Designing a minibinder against urease accessory protein UreE

The target was urease accessory protein UreE from a Desulfovibrionaceae bacterium.

Target sequence: MLKIVRRCEQCATDEQACGLTLGFEERRKSRQKVRLDDGREAALHLPRGTVLRQGDVLEAEGGERVVVRAEAERLSYVLCPDPAALARLCYHLGNRHHPVQIEGERVFYPAGPVIDAMVAELGHAVAAVSAAFEPECGAHRH

Starting binder sequence: GYSEEERREMIRELRAYAEKALRFNPGISRKKLLQMVEDLASANGFPPGENADEIVREVMEEFRR

In silico complex, binder last:
């Protein structure tokens, strides 16, 4: 079983490297058993608190490199052009400790019936999307 | 690569989103509603603008009847 032990901080993407496709919740787990895109089993043994992102280059014992690919996930989506409404929406999501990805007037968050209902009650049209999820880092990481 | 079934499902979702957005903001301009529909299509990896103009036109006409 391949043992992946570090993230290369300054490596360029290697198109020949094997991929590792993971959703956001998996990319937060620095110690776990995973399956590479070629079907091999591997063990992640990274420093505790490591969060993997699209394009991260990982190294296994023995020097093999693996490229992280963010899996498309079921997300909820809101387009909110009013800055005050956007701020309130993101405040409520953050207050519930829900991860949120903010891109200009666009807000993405993990889909769920309870959180979607809250967002609709705030006056937003909620849609479903399938996309890679790379949310904002929380203040609690310090 | 979307299948024909995936494309039809996306169109239904875009229409439902437009109807919902218009219900939440009945005074929304056609231009802004079109932007919302095109942004949702793009967020799902669909080509921008595909069917969006027709969807918005139909939804707004149905809403105002």

Every structure and binding outcome described here came from computational prediction, and none was measured.

Round 1. Swapping the binder's aspartate 39 to glycine gave a looser predicted grip than the starting design's. Asp39, in helix 2, had rested against the target's Leu79 and formed a salt bridge with its Arg106. Glycine has no side chain for either job and tends to destabilize helices, and the variant could not be placed on the target reliably. The starting sequence remained the working design.

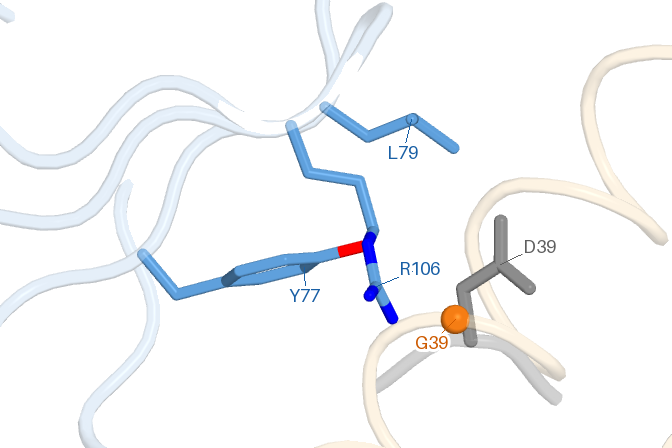
Binder aspartate 39 to glycine near target Tyr77, Leu79 and Arg106, with the old side chain gray, the new residue orange and the target's residues blue. Throughout, dashed lines are the polar contacts of just the one model drawn; the text goes by what most predictions agree on, which may be fewer bonds.

Round 2. Phenylalanine 24 to leucine, in the binder's helix 1, probably tightened binding, according to the prediction. The ring had lain across the target's Ala120, Gly123, His124 and Ala125, whereas leucine reached only His124 and Ala125. Elsewhere, binder Asp39 gained a hydrogen bond to target Tyr77 and binder Ala43 settled against that tyrosine, while binder Lys32 left target Pro81. The smaller side chain may have let helix 2 seat better. Leu24 entered the working design.

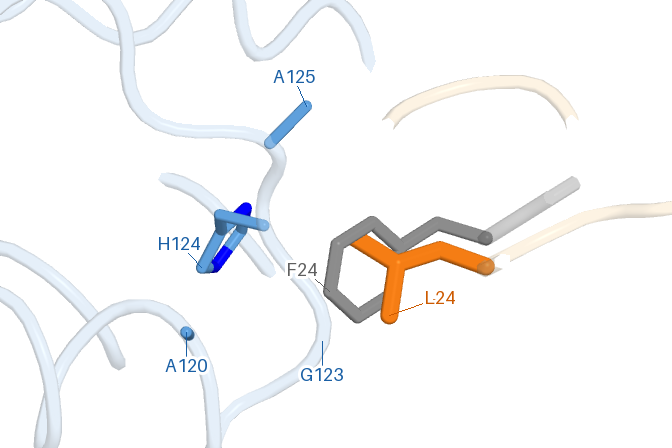
Binder phenylalanine 24 to leucine, with target Ala120, Gly123, His124 and Ala125.

Round 3. Set against the new working design, the leucine 40 to lysine variant was predicted to bind far more weakly. From helix 2, the binder's Leu40 had nestled against the target's Tyr77 and Ala127. With lysine, no dependable binding arrangement emerged. Burying a charge on this largely nonpolar patch probably meant giving up water with nothing to compensate. Leu40 stayed.

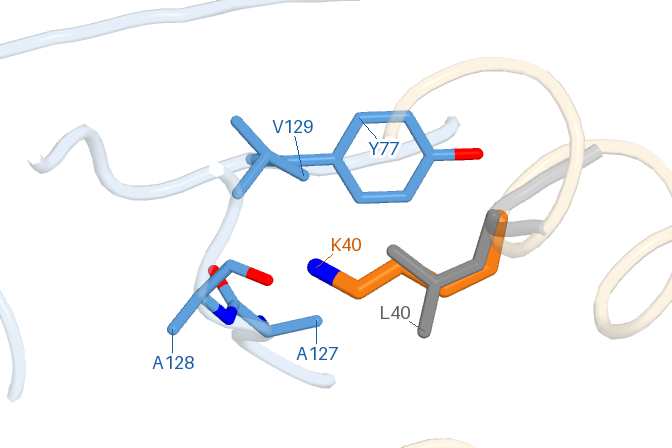
Binder leucine 40 to lysine, overlaid on the earlier design's pose, with target Tyr77, Ala127, Ala128 and Val129.

Round 4. With the binder's alanine 43 changed to aspartate, the modelled grip was much looser. The methyl group of Ala43, in helix 2, had leaned on the target's Tyr77, and the variant's position on the target was uncertain. A short, charged side chain probably suited this spot poorly, since a carboxylate needs water or polar partners around it. The swap was dropped.

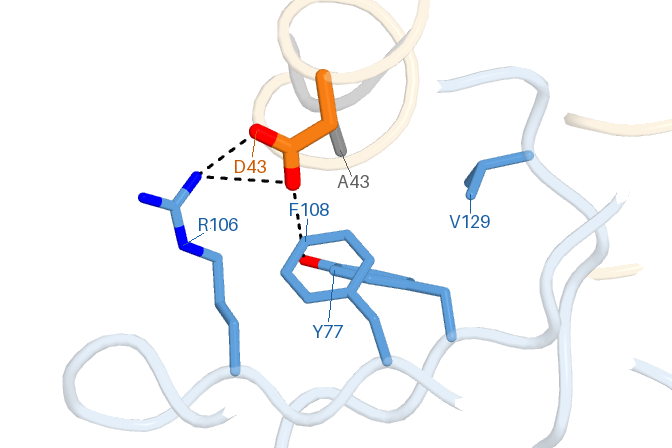
Binder alanine 43 to aspartate, with target Tyr77, Arg106, Phe108 and Val129.

Round 5. Aspartate 39 to glutamine was predicted to leave the binder far looser than the working design. Asp39 by now combined a hydrogen bond to target Tyr77, contact with Leu79 and the salt bridge to Arg106. Glutamine can form hydrogen bonds, but it is longer and uncharged, and either difference could explain why no trustworthy complex was found. Asp39 was retained.

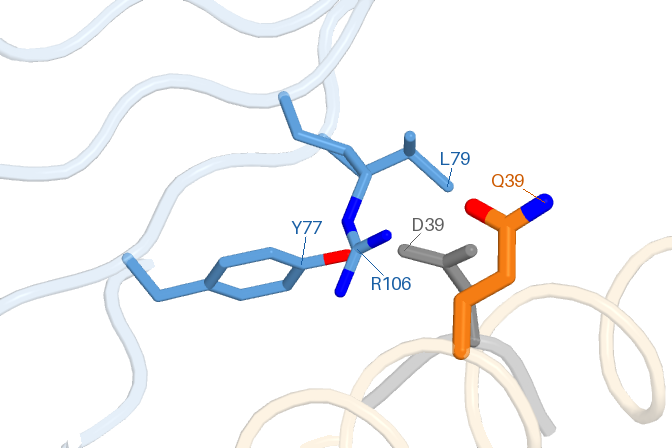
Binder aspartate 39 to glutamine, with target Tyr77, Leu79 and Arg106.

Round 6. The aspartate 39 to arginine variant, compared with the working design, was also expected to bind much more weakly. The binder's Arg39 still touched target Leu79 and found a different salt bridge, with Glu105, but the links to Tyr77 and Arg106 were gone. The new ion pair apparently could not replace them, and reversing the charge near Arg106 may have added repulsion. The swap was discarded.

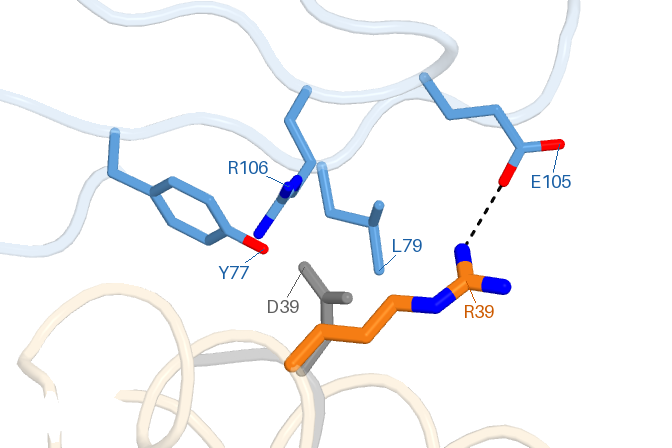
Binder aspartate 39 to arginine, with target Tyr77, Leu79, Glu105 and Arg106.

Round 7. Changing the binder's alanine 21 to tyrosine loosened the predicted grip. Ala21, in helix 1, had only grazed the target's Ala125. Tyrosine pressed against that residue, as did binder Lys20, but binder Asp39 lost its hydrogen bond to target Tyr77 and its contact with Leu79. Extra bulk on one helix seemed to have disturbed the seating of the other, and Ala21 was kept.

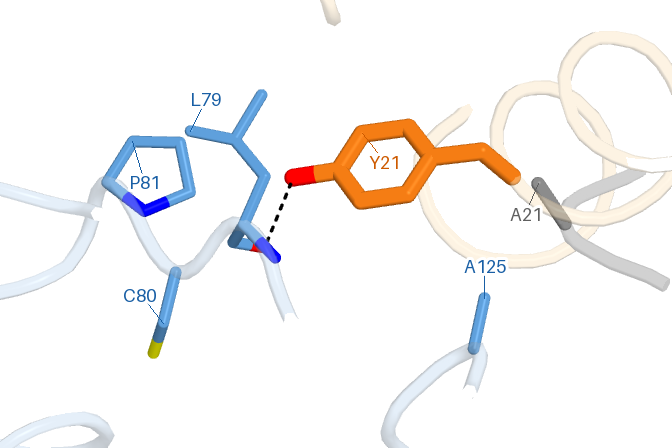
Binder alanine 21 to tyrosine, with target Leu79, Cys80, Pro81 and Ala125.

Round 8. Leucine 24 to tyrosine came out of the computation as probably much looser than the working design. The binder's Tyr24 kept leucine's contacts with target His124 and Ala125 and added Gly123, so the contacts alone did not explain the loss. Since phenylalanine had also trailed leucine, an aromatic ring may have been too bulky beside this target loop. Leu24 stayed.

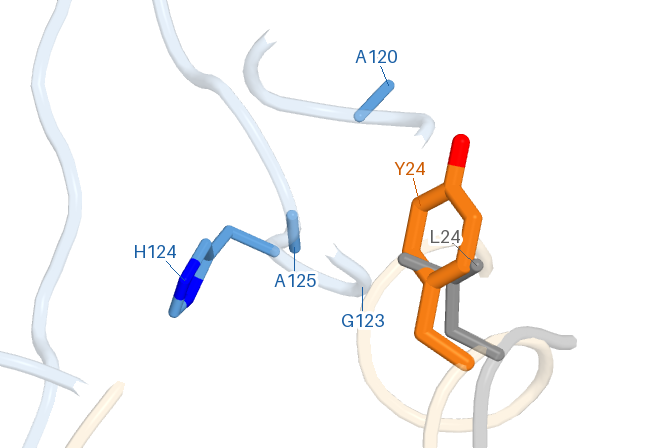
Binder leucine 24 to tyrosine, with target Ala120, Gly123, His124 and Ala125.

Round 9. The glutamate 13 to alanine variant and the working design were predicted to bind about equally. The binder's Glu13, in helix 1, had just brushed the target's Ala128, and alanine made no lasting contact. Losing both length and charge with so little effect suggested a position at the fringe of the interface. Glu13 was left in place.

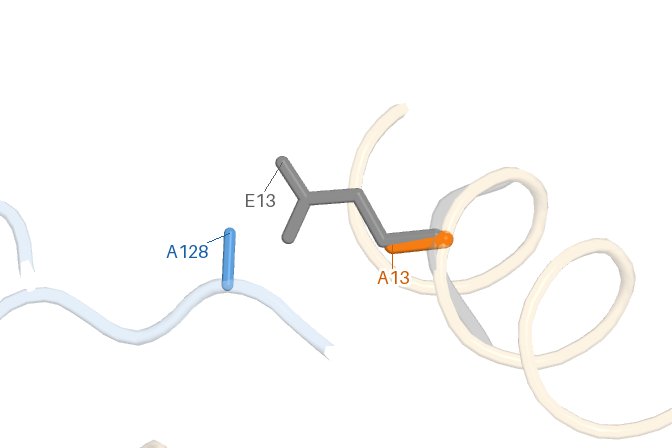
Binder glutamate 13 to alanine, with target Ala128.

Round 10. After the swap of the binder's methionine 36 to glycine, the computed grip was far looser. Met36 had only skimmed the target's Tyr77 and Leu79, yet the variant had no well-defined placement. Such light contacts hardly accounted for the loss. Glycine may instead have loosened helix 2 or removed packing within the binder itself. Met36 was retained.

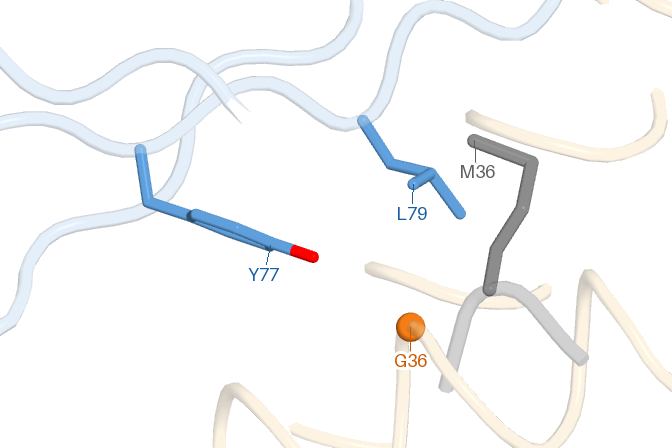
Binder methionine 36 to glycine, with target Tyr77 and Leu79.

Round 11. Aspartate 39 to isoleucine probably made binding far weaker, the modelling indicated, and was not adopted. Isoleucine might in principle lie against the target's Leu79, but its side chain can neither hydrogen-bond to Tyr77 nor pair with Arg106. No convincing bound arrangement appeared, which suggested that nonpolar contact could not stand in for the polar work of the binder's Asp39.

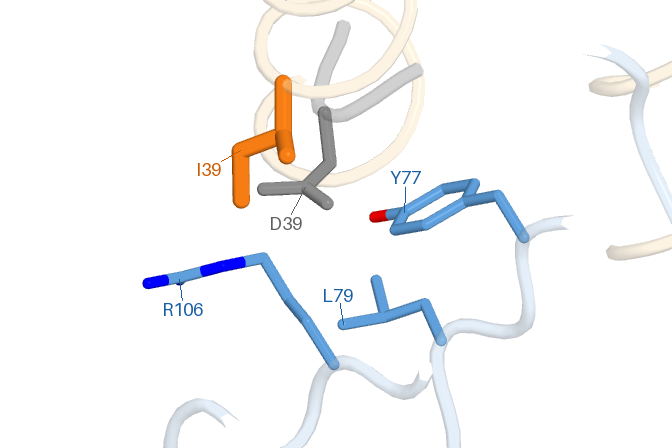
Binder aspartate 39 to isoleucine, with target Tyr77, Leu79 and Arg106.

Round 12. Next to the working design, the lysine 20 to tyrosine variant was expected to bind much more weakly. From helix 1, the binder's Lys20 had hydrogen-bonded to the backbone of target Val126. A rigid ring probably could not bring its hydroxyl to the same spot as a slim, flexible chain, although the variant's placement was too uncertain to confirm this. The swap was dropped.

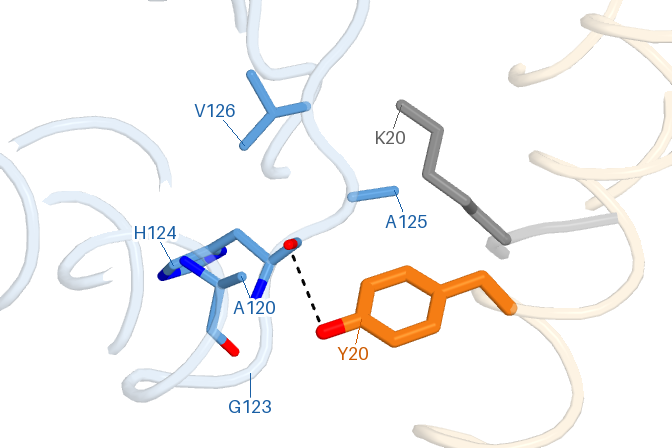
Binder lysine 20 to tyrosine, with target Ala120, Gly123, His124, Ala125 and Val126.

Round 13. With the binder's glutamate 13 changed to lysine, the predicted grip was essentially no tighter or looser. Lysine turned a glancing contact with target Ala128 into a hydrogen bond to its backbone. A bond at the edge of an interface competes with water and restrains a mobile side chain, which may be why it brought no clear gain. The working design kept Glu13.

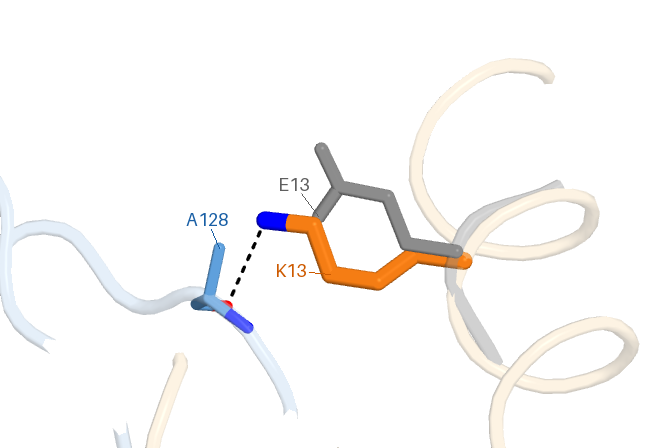
Binder glutamate 13 to lysine, with target Ala128.

Round 14. Lysine 20 to glutamine was modelled as probably tighter than the working design. The binder's Gln20 preserved the hydrogen bond to the backbone of target Val126 and also lay against Ala125, while binder Tyr17 gained contact with Val126. A neutral, flexible amide may have satisfied the backbone without the cost of partly burying a charge. Gln20 joined Leu24 in the working design.

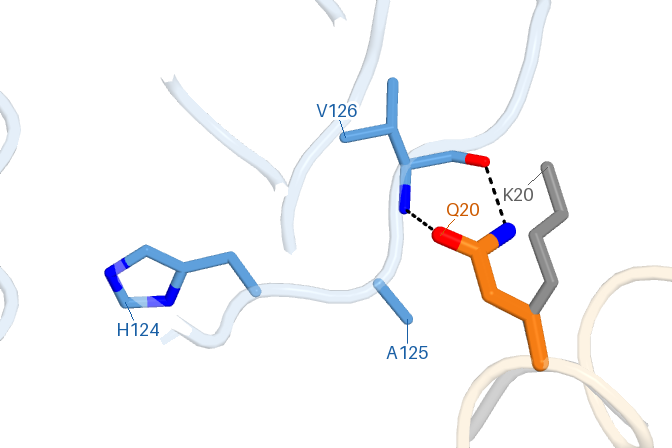
Binder lysine 20 to glutamine, with target His124, Ala125 and Val126.

Round 15. Compared with that design, the alanine 43 to phenylalanine variant was predicted to bind more tightly. Where the binder's Ala43 had touched target Tyr77, the ring spread over Arg106, Phe108, Val129 and Ala131, and binder Asn44 gave up its contact with Val129. Covering this mostly nonpolar strand surface probably supplied the gain, consistent with the poor showing of aspartate here. Phe43 was carried forward.

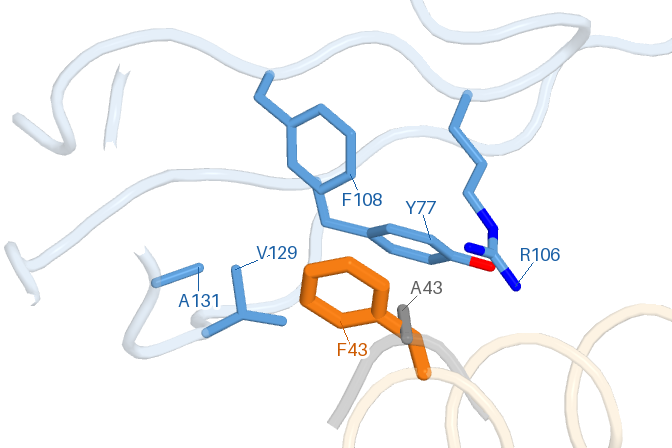
Binder alanine 43 to phenylalanine, with target Tyr77, Arg106, Phe108, Val129 and Ala131.

Round 16. Swapping the binder's leucine 24 to asparagine left a looser computed grip. Asparagine traded leucine's packing against target His124 and Ala125 for a hydrogen bond to the His124 backbone, and binder Gln20 picked up contact with target Val126. Together with the aromatic variants, this suggested that the site preferred a medium-sized nonpolar side chain. Leu24 was kept.

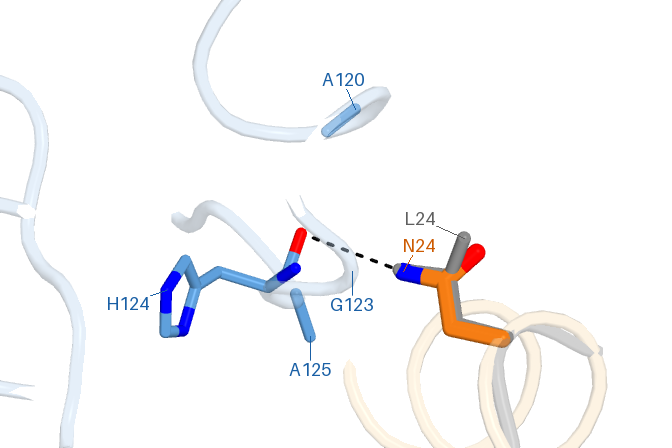
Binder leucine 24 to asparagine, with target Ala120, Gly123, His124 and Ala125.

Round 17. Alanine 21 to isoleucine registered in the prediction as probably far looser than the working design. Like alanine, the binder's Ile21 scarcely reached target Ala125. Binder Leu24 gained contact with target Gly123, but the backbone of binder Leu40 lost a hydrogen bond to target Tyr77. As with tyrosine, added bulk here may have shifted the helices, though these modest changes did not fully explain so large a drop. Ala21 stayed.

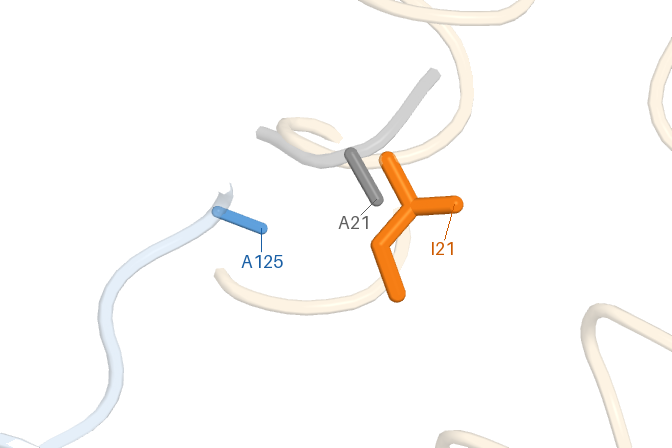
Binder alanine 21 to isoleucine, with target Ala125.

Round 18. The tyrosine 17 to arginine variant was expected to bind far more weakly than the working design. The binder's Tyr17, in helix 1, had spanned target Tyr77, Ala125, Val126 and Ala127, whereas arginine touched only Ala127. Binder Gln20 and Leu40 lost their hydrogen bonds, and binder Asp39 shifted its packing from target Leu79 to Tyr77. Binder Lys32 paired with target Glu105 and binder Gln35 met Leu79, evidently without compensating. The ring probably held the surrounding contacts in register, and Tyr17 was retained.

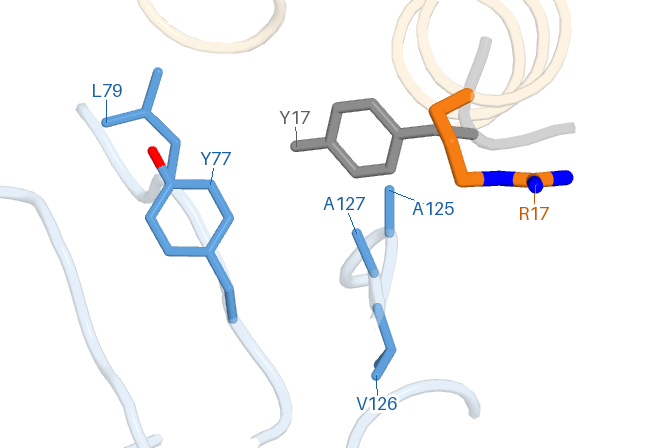
Binder tyrosine 17 to arginine, with target Tyr77, Leu79, Ala125, Val126 and Ala127.

Round 19. With the binder's aspartate 39 changed to glutamate, the predicted grip was much looser. Glutamate kept the contact with target Leu79 and the salt bridge to Arg106, but lost the hydrogen bond to Tyr77. Binder Tyr17 and Leu40 lost their packing and backbone hydrogen bond, respectively, with that tyrosine, and binder Phe43 left Arg106. Charge alone was apparently insufficient, since one extra methylene seemed to upset the fit. Asp39 remained.

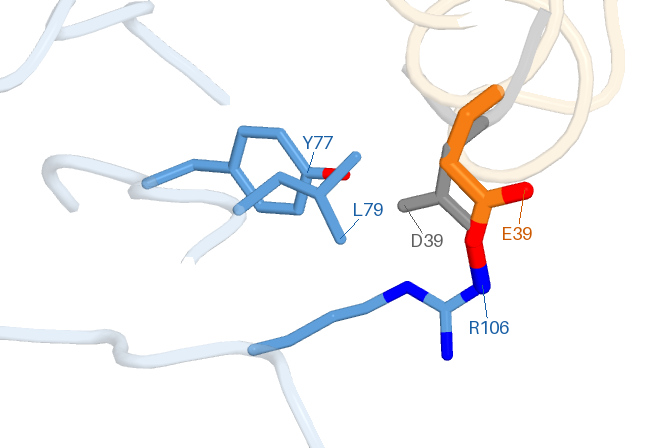
Binder aspartate 39 to glutamate, with target Tyr77, Leu79 and Arg106.

The best design overall came from round 15 and carried three swaps: phenylalanine 24 to leucine, lysine 20 to glutamine and alanine 43 to phenylalanine. It was predicted to bind far better than the starting design, with a confidently modelled interface.

Final binder sequence: GYSEEERREMIRELRAYAEQALRLNPGISRKKLLQMVEDLASFNGFPPGENADEIVREVMEEFRR

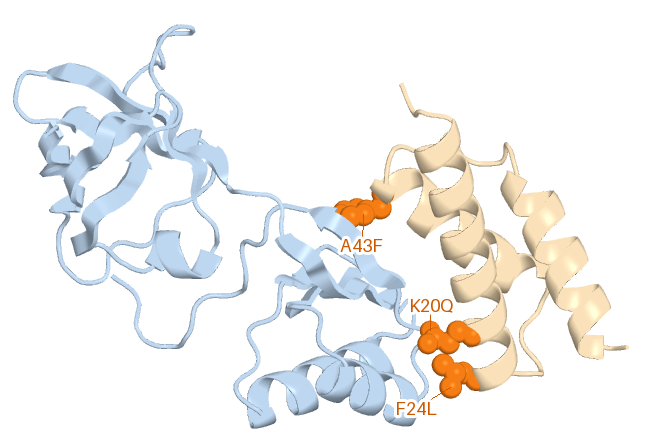
The whole final complex, with the target pale blue, the binder pale orange and the side chains that differ from the start as orange spheres.

On the binder's helix 1, the predictions favored an aromatic Tyr17 across target Tyr77 and Ala125 to Ala127, a neutral Gln20 bonded to the Val126 backbone, and a medium-sized, nonpolar Leu24 against His124 and Ala125. On helix 2, they favored the short, acidic Asp39 linking target Tyr77 and Arg106, a nonpolar Leu40 against Tyr77 and Ala127, and the broad ring of Phe43 over Arg106, Phe108, Val129 and Ala131. Binder position 13 tolerated both alternatives tried.

The predictions disfavored charge at binder positions 17, 40 and 43, rings at 20 and 24, a polar amide at 24, added bulk at 21, glycine at 36, and every tested replacement for Asp39. An extra contact at one site was generally of little use when it came at the expense of the hydrogen bonds to the target's Tyr77.